# Side-chain substitutions in a minibinder against an N-acetyltransferase domain

The target is an N-acetyltransferase domain-containing protein from unclassified Flavobacteriales. Its site combines an aromatic patch with acidic side chains and exposed backbone groups. Structures and outcomes alike are computed, from predicted complexes assessed at their interface, and none is measured.

Target sequence: MLVGKKIFLRAVLPIDVEKLLEWENDTENWEVSSTETMFTREEIAFFVASKQQIETHGQTRFMICLETEENTIGCIDLFDFNAEEKKIGVGILIGEKQHRRKGYAKEALCLLSNFCFNKLAISTIFSEILESNTSSIRLFESCGFVFKKTNLRNGKTMRYYELNPSTEN

Starting binder: MSRRVIFRIYEGLANARTAEAFERVLEEIAEADLTREQARALYEIVRDALDSAPHDPEVQRLRRVYLRAFELQYGRRPR

Co-folded model of the target and the binder:
């Protein structure tokens, strides 16, 4: 559990199946993801039940919570862990529109970045963001992520960003 | 994960003939400390089995459940 001022991060739990099903099947989110078909409840439930560990699986999902473990507003993922380069990817989704633009995503990124640098000895956090996703671009840039290059993924232009441990000593 | 456990999982995925048998293998995979390499190998076994000659429809459905959940866990998801 990673505790912030307004939000906290916890591992995904069986109680999250319904919210994840709702968010993953929201076609507005498909514009910024590779999802092309609906997920079934059983598919989401199997994912939720699957063990997730960074060192072995290279991936884990955290739920972003307000106040209680049942009051989830989004998720933040670590993925593509590379132990040799000490590098990991991050992606974030605020699933409920009413919770967007309130600083929750920025706090979640800050919490998770500190965890990566301080607990996992990560040297580089990266993210790929659709060029058209201006809100996500602003968010990541506001968190200190630096644009590095453009990538092409499935015919879509992606902006590649990195964050490194602070040099502010 | 022990060699014995991973070998049993491989056999279960290749040879399960009933939904009940396949579901037990899926539960074992869900709890397992798989490496990414092991997880990829299991994915490929299931994908190849889905593409092979027709099998019990319920086993085919469960294979699709596994593949879709794997994609959710390990697929890239630009945000």
């Amino acid at each position: 559990m990673l505790v912030g001022k307004k939000i906290f991060l916890r591992a995904v739990l069986p109680i999250d199946v319904e919210k994840l099903l709702e968010w993953e099947n929201d076609t507005e989110n498909w514009e910024v993801s590779s999802t092309e078909t609906m997920f079934t409840r059983e598919e989401i439930a199997f994912f939720v039940a699957s063990k997730q560990q960074i060192e072995t699986h290279g991936q884990t999902r955290f739920m972003i919570c307000l106040e209680t473990e049942e009051n989830t507003i989004g998720c933040i993922d670590l993925f593509d862990f590379n132990a040799e380069e000490k590098k990991i990817g991050v992606g974030i989704l605020i699933g409920e529109k009413q919770h967007r633009r309130k600083g929750y995503a920025k706090e979640a990124l800050c919490l998770l970045s500190n965890f990566c640098f301080n607990k996992l000895a990560i040297s580089t956090i990266f993210s790929e963001i659709l060029e058209s996703n201006t809100s996500s671009i602003r968010l990541f840039e506001s968190c200190g992520f630096v644009f590095k290059k453009t990538n092409l993924r499935n015919g879509k232009t992606m902006r590649y960003y990195e964050l490194n441990p602070s040099t502010e000593n | 994960m022990s060699r014995r456990v991973i070998f049993r999982i491989y056999e279960g995925l290749a040879n399960a003939r009933t939904a009940e048998a396949f579901e037990r293998v899926l539960e074992e995979i869900a709890e397992a400390d798989l490496t990414r390499e092991q997880a990829r190998a299991l994915y490929e076994i299931v994908r190849d089995a889905l593409d092979s000659a027709p099998h019990d429809p319920e086993v085919q459905r469960l294979r699709r459940v596994y593949l879709r959940a794997f994609e959710l866990q390990y697929g890239r998801r630009p945000r």

The binder's fourth helix lies against target Phe39, Phe46 and Phe47, bordered by Glu42 and Glu43. Binder residues 30 to 36 run past target Lys51, Thr56 and His57, while the arginine-rich tail approaches target Glu24, Asp77 and Asp80. Each design is built on, and compared with, the best so far, called the template. Substitutions are always in the binder and come in threes, so none can take sole credit or blame.

## Val65 to Ile, Arg77 to Pro, Pro78 to Arg

This design is a much better predicted binder and becomes the template. In helix 4, Ile65 packs against target Glu42 and Glu43, as valine did. In the tail, Arg77 paired with target Asp77 but sat near the like-charged target Arg61, whereas proline rests on target Phe79. Arg78 gives up proline's contacts with target Ser33 and Met158, packing on target Phe39 and forming a salt bridge with target Glu36. Moving the charge along by one residue may suit this surface, although binder Arg79 loses its bridge to target Glu24.

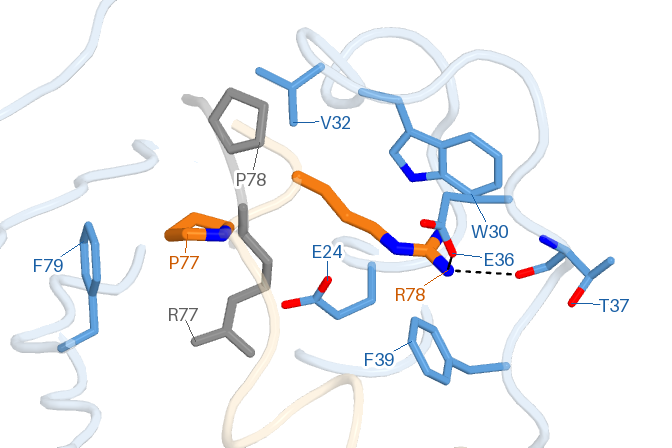
Arg77 to Pro and Pro78 to Arg near target Glu36, Phe39 and Phe79, with old side chains gray, new ones orange and target residues blue. The close-ups each come from a single predicted structure, whose polar contacts are dashed; the text counts only contacts that most of the models share.

## Leu26 to Phe, Leu34 to Phe, Arg79 to Glu

These substitutions are expected to reduce affinity greatly. Phe26 keeps leucine's contact with target Phe46, and position 34 gains a backbone hydrogen bond to target His57. Arg79 paired with target Asp77 and packed on target Leu93, but glutamate finds no lasting partner, plausibly because Asp77 repels it. Binder Ala30 and Ala32 also lose their contacts.

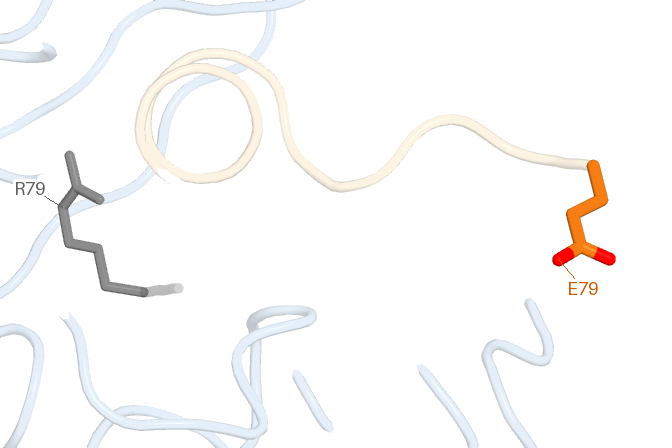
Arg79 to Glu, with no target residue near enough to be drawn.

## Ala30 to Ser, Arg61 to Leu, Arg76 to Leu

By the model, this design is far less likely to bind, and it has no reliable placement. In the template, Ala30 packs on target Phe46, while binder Arg61 and Arg76 form salt bridges with target Glu42 and Asp80, respectively. Leucine can supply neither bridge, and serine may be too polar for the aromatic contact.

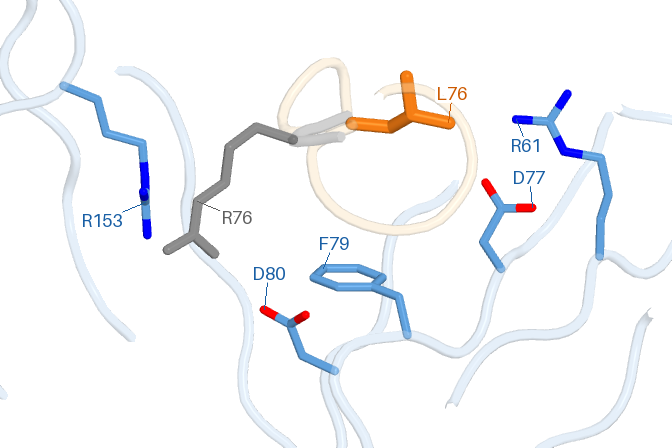
Arg76 to Leu near target Asp77, Asp80 and Arg153.

## Ala30 to Ser, Arg36 to Pro, Arg76 to Leu

The result is a much poorer predicted binder, whose position is uncertain. Binder Arg61 is retained this time, which is not enough. Arg36, in helix 3, offers a backbone hydrogen bond with target Thr56 and a salt bridge with target Asp80. Proline has neither an amide hydrogen nor a charge, so both interactions are probably at risk.

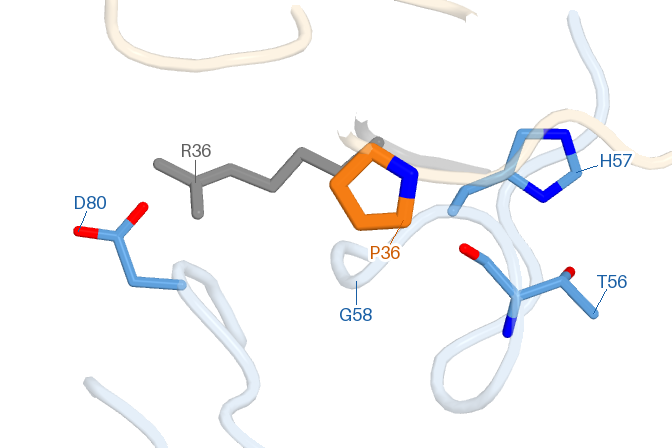
Arg36 to Pro beside target Thr56, His57 and Asp80.

## Tyr66 to Glu, Gln73 to Tyr, Arg79 to Glu

Predicted affinity falls sharply, and no convincing complex emerges. Tyr66 packs on target Phe46, where a carboxylate is a poor replacement for a ring. Gln73 packs on target Phe47 and hydrogen bonds to target Gln59 and the Lys51 backbone, an arrangement that bulky tyrosine is unlikely to reproduce. The terminal charge is reversed as well.

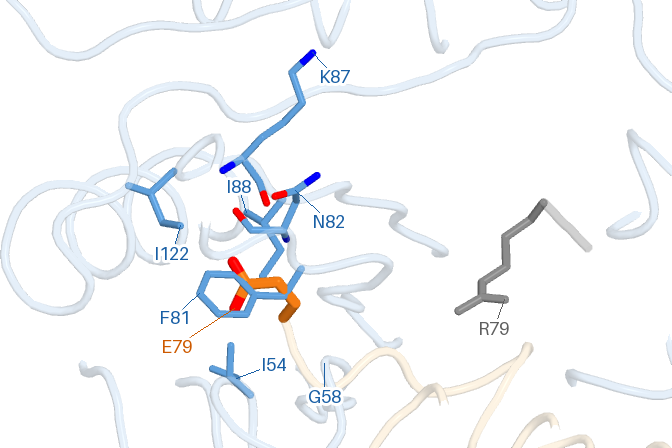
Arg79 to Glu, laid onto the template's pose near target Phe81, Asn82 and Lys87.

## Leu34 to Ile, Arg36 to Glu, Arg78 to Val

This design is a poorer predicted binder. Ile34 gains a backbone hydrogen bond to target His57. The binder's new Glu36 preserves the backbone bond with target Thr56 but puts a negative charge beside target Asp80. Val78 exchanges the bridge to target Glu36 for packing on target Val32, Leu130 and Met158. The new packing apparently cannot offset the lost salt bridges and the disturbance at binder Ala30 and Ala32.

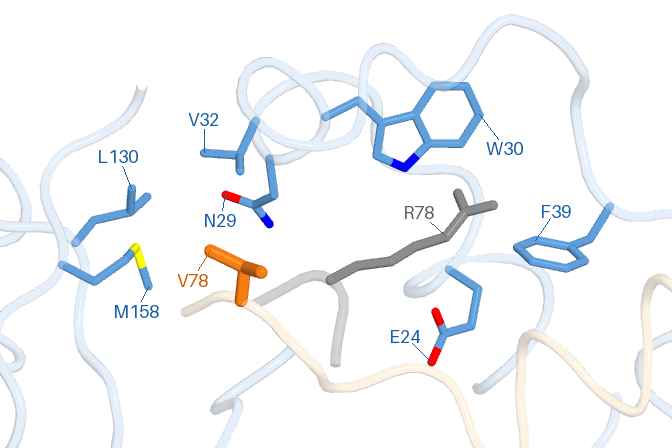
Arg78 to Val among target Val32, Phe39, Leu130 and Met158.

## Leu72 to Glu, Arg76 to Gln, Pro77 to Asp

The model finds binding much less likely and cannot settle on a pose. Leu72 lies against target Phe39, Phe47 and Glu24, so glutamate there would face both nonpolar rings and a like charge. Gln76 cannot form arginine's salt bridge, and binder Asp77 replaces the proline resting on target Phe79. All three make the binder more negative beside an acidic surface, a likely liability.

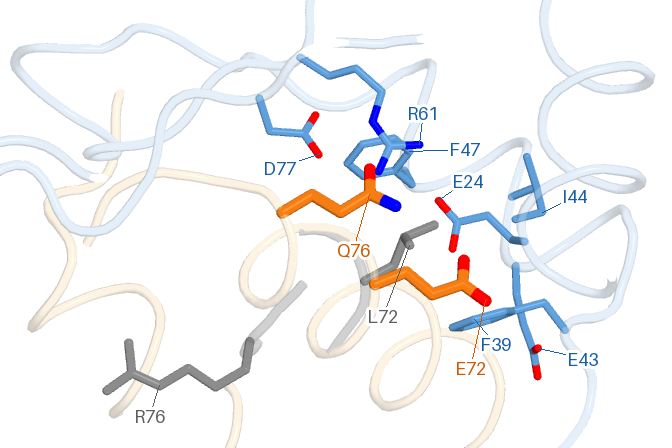
Leu72 to Glu and Arg76 to Gln near target Glu24, Phe39, Phe47 and Asp77.

## Glu11 to Arg, Ala14 to Leu, Glu31 to Gln

A large reduction in affinity is expected, with no dependable binding arrangement. Glu11 and Ala14, in helix 1, have no sustained contact with the target. Glu31 bonds to target Lys51 through its own backbone, which glutamine could also do. The contacts do not explain this outcome, though an effect on the binder's fold is possible.

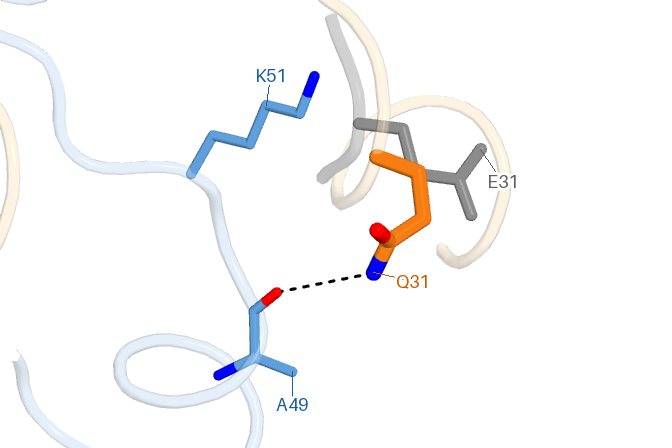
Glu31 to Gln beside target Ala49 and Lys51.

## Leu26 to Phe, Glu31 to Asp, Arg79 to Gly

This combination gives a far poorer predicted binder. Phe26 still meets target Phe46, but binder Asp31 only grazes target Lys51, and binder Asp33 loses its salt bridge to that lysine. Gly79 makes a backbone hydrogen bond to target Ser136, probably a poor trade for arginine's charge and packing.

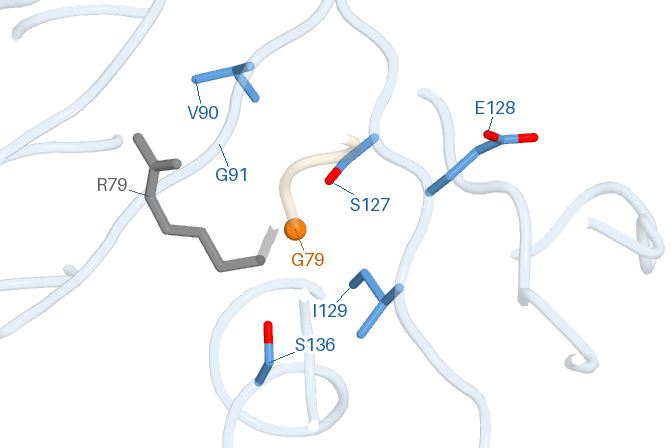
Arg79 to Gly near target Val90, Gly91, Glu128 and Ser136.

## Ala69 to Glu, Gln73 to Leu, Pro77 to Asp

Binding becomes far less likely by the model, which cannot place the binder with confidence. Ala69 sits against target Phe46 and Phe47, where a larger, charged side chain probably fits badly. Leu73 cannot make glutamine's side-chain hydrogen bonds, and aspartate again replaces the tail's proline.

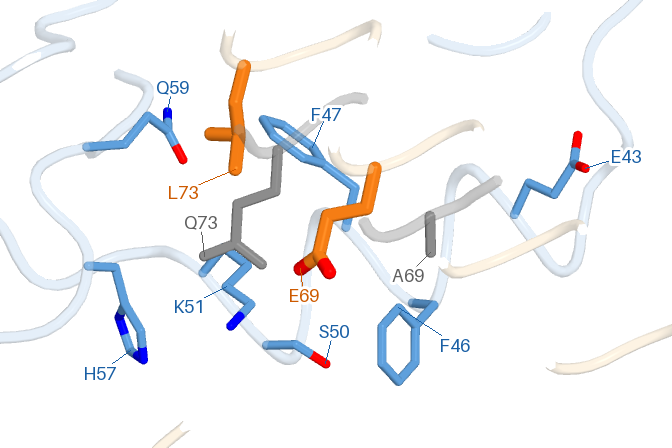
Ala69 to Glu and Gln73 to Leu near target Phe46, Phe47, Lys51 and Gln59.

## Asp33 to Leu, Leu34 to Asn, Tyr74 to Leu

Expected affinity drops steeply, and the binder shifts on the target. Leu33 cannot keep aspartate's bridge to target Lys51, and Asn34, like the leucine before it, only brushes the surface. Leu74 loses tyrosine's packing on target His57. Binder Ala30 and Ala32 lose their contacts too, suggesting that these neighboring interactions support one another.

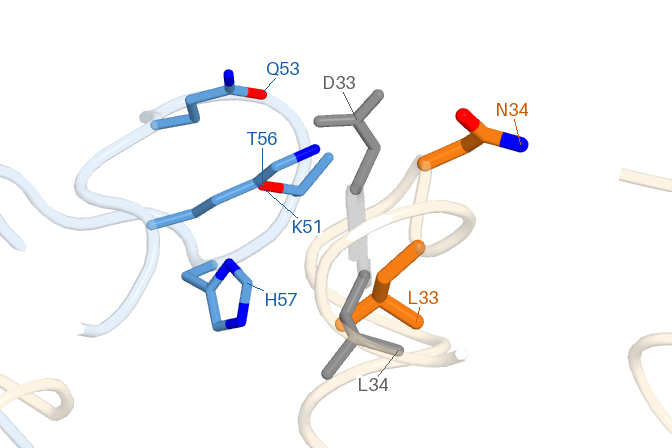
Asp33 to Leu and Leu34 to Asn near target Lys51, Thr56 and His57.

## Thr35 to His, Leu72 to Trp, Arg78 to Met

This design is a much poorer predicted binder. His35 packs more closely on target Thr56, and Trp72 adds target Ile44 and Arg61 to leucine's partners. Met78 lies against target Ser33, Leu130 and Met158, giving up the bridge to target Glu36. Binder Ala30 and Ala32 come away, perhaps because the larger rings alter how the binder sits. Added packing need not improve an interface.

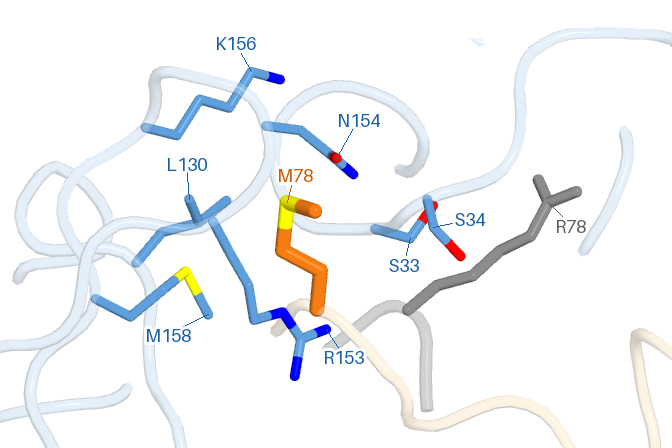
Arg78 to Met near target Ser33, Leu130 and Met158.

## Glu27 to Thr, Glu31 to Gln, Ala39 to Met

These substitutions are expected to enhance affinity, and the design becomes the template. Position 27 stays out of steady contact, and Gln31 keeps the backbone bond to target Lys51. Met39, in helix 3, reaches target His57, which alanine did not. Binder Tyr74 switches from packing on that histidine to bonding with its backbone, and binder Ala30 adds a contact with target Ser50. Both the new packing and the reduced negative charge may help. Gln31 is evidently tolerated here, which points toward helix 1 as the source of the earlier loss.

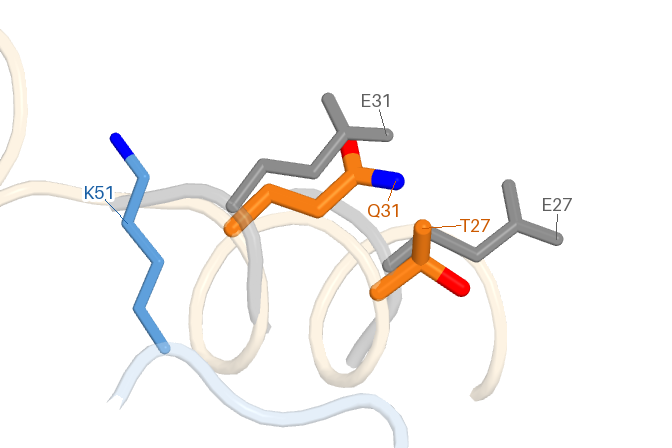
Glu27 to Thr and Glu31 to Gln, with target Lys51.

## Arg36 to Pro, Gln38 to Leu, Gly75 to Asp

By the model, this design is much less likely to bind, and its pose is unresolved. Neither Gln38 nor Gly75 makes steady contact, although replacing glycine could constrain the turn into the tail. Proline again threatens the links from position 36 to target Thr56 and Asp80, the most direct explanation.

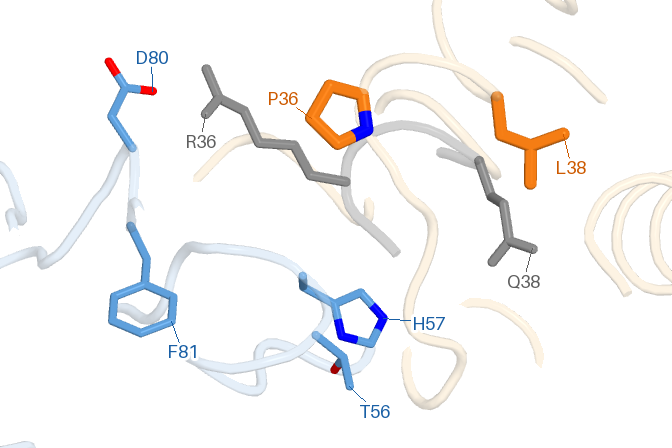
Arg36 to Pro and Gln38 to Leu near target Thr56, His57 and Asp80.

## Arg61 to Thr, Tyr66 to Trp, Arg76 to Thr

Predicted affinity is greatly reduced. Thr61 loses the salt bridge to target Glu42, while Trp66 still packs on target Phe46. Arg76 has no steady partner in this template, and threonine touches target Ser34. Binder Ala30 loses its contacts, possibly because tryptophan crowds the phenylalanine they share.

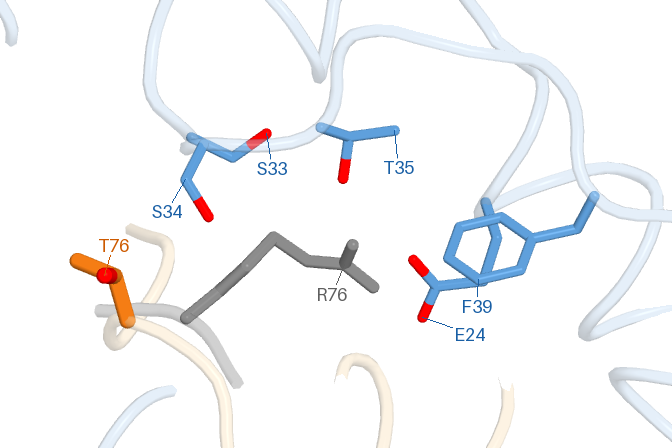
Arg76 to Thr near target Glu24, Ser33 and Ser34.

## The best design

The best design is a much better predicted binder than the start, with a confidently modelled interface. It carries Glu27 to Thr, Glu31 to Gln, Ala39 to Met, Val65 to Ile, Arg77 to Pro and Pro78 to Arg.

Final binder: MSRRVIFRIYEGLANARTAEAFERVLTEIAQADLTREQMRALYEIVRDALDSAPHDPEVQRLRRIYLRAFELQYGRPRR

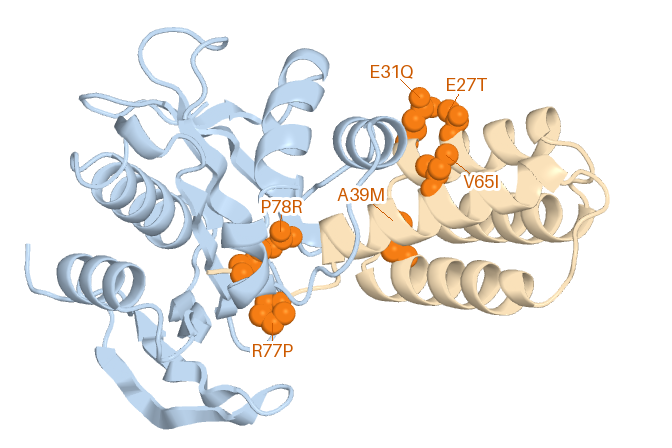
The final complex, with the target pale blue, the binder pale orange and the substituted side chains as orange spheres.

## What this target wants from a binder

The predictions favor close, nonpolar packing on target Phe39, Phe46 and Phe47, supplied by binder Leu26, Ala30, Tyr66, Ala69 and Leu72. Beside this patch, binder Gln73 provides an amide for hydrogen bonding, Asp33 pairs with target Lys51, and Met39 covers target His57. The backbone of binder residues 30 to 32 and 36 fastens to target Lys51, Thr56 and His57.

Around the edge they favor positive charge, with binder Arg36 facing target Asp80, Arg61 facing target Glu42, and Arg68 facing target Glu43. The preferred tail has proline at 77 and arginine at 76, 78 and 79, although its contacts vary. In the best design, Arg79 is its only steady anchor, packing on target Val32, Ile92 and Leu93.

The models argue against acidic or bulkier side chains on the aromatic patch, proline at binder position 36, and removing or reversing the arginines' charges, though each was tested only alongside other substitutions.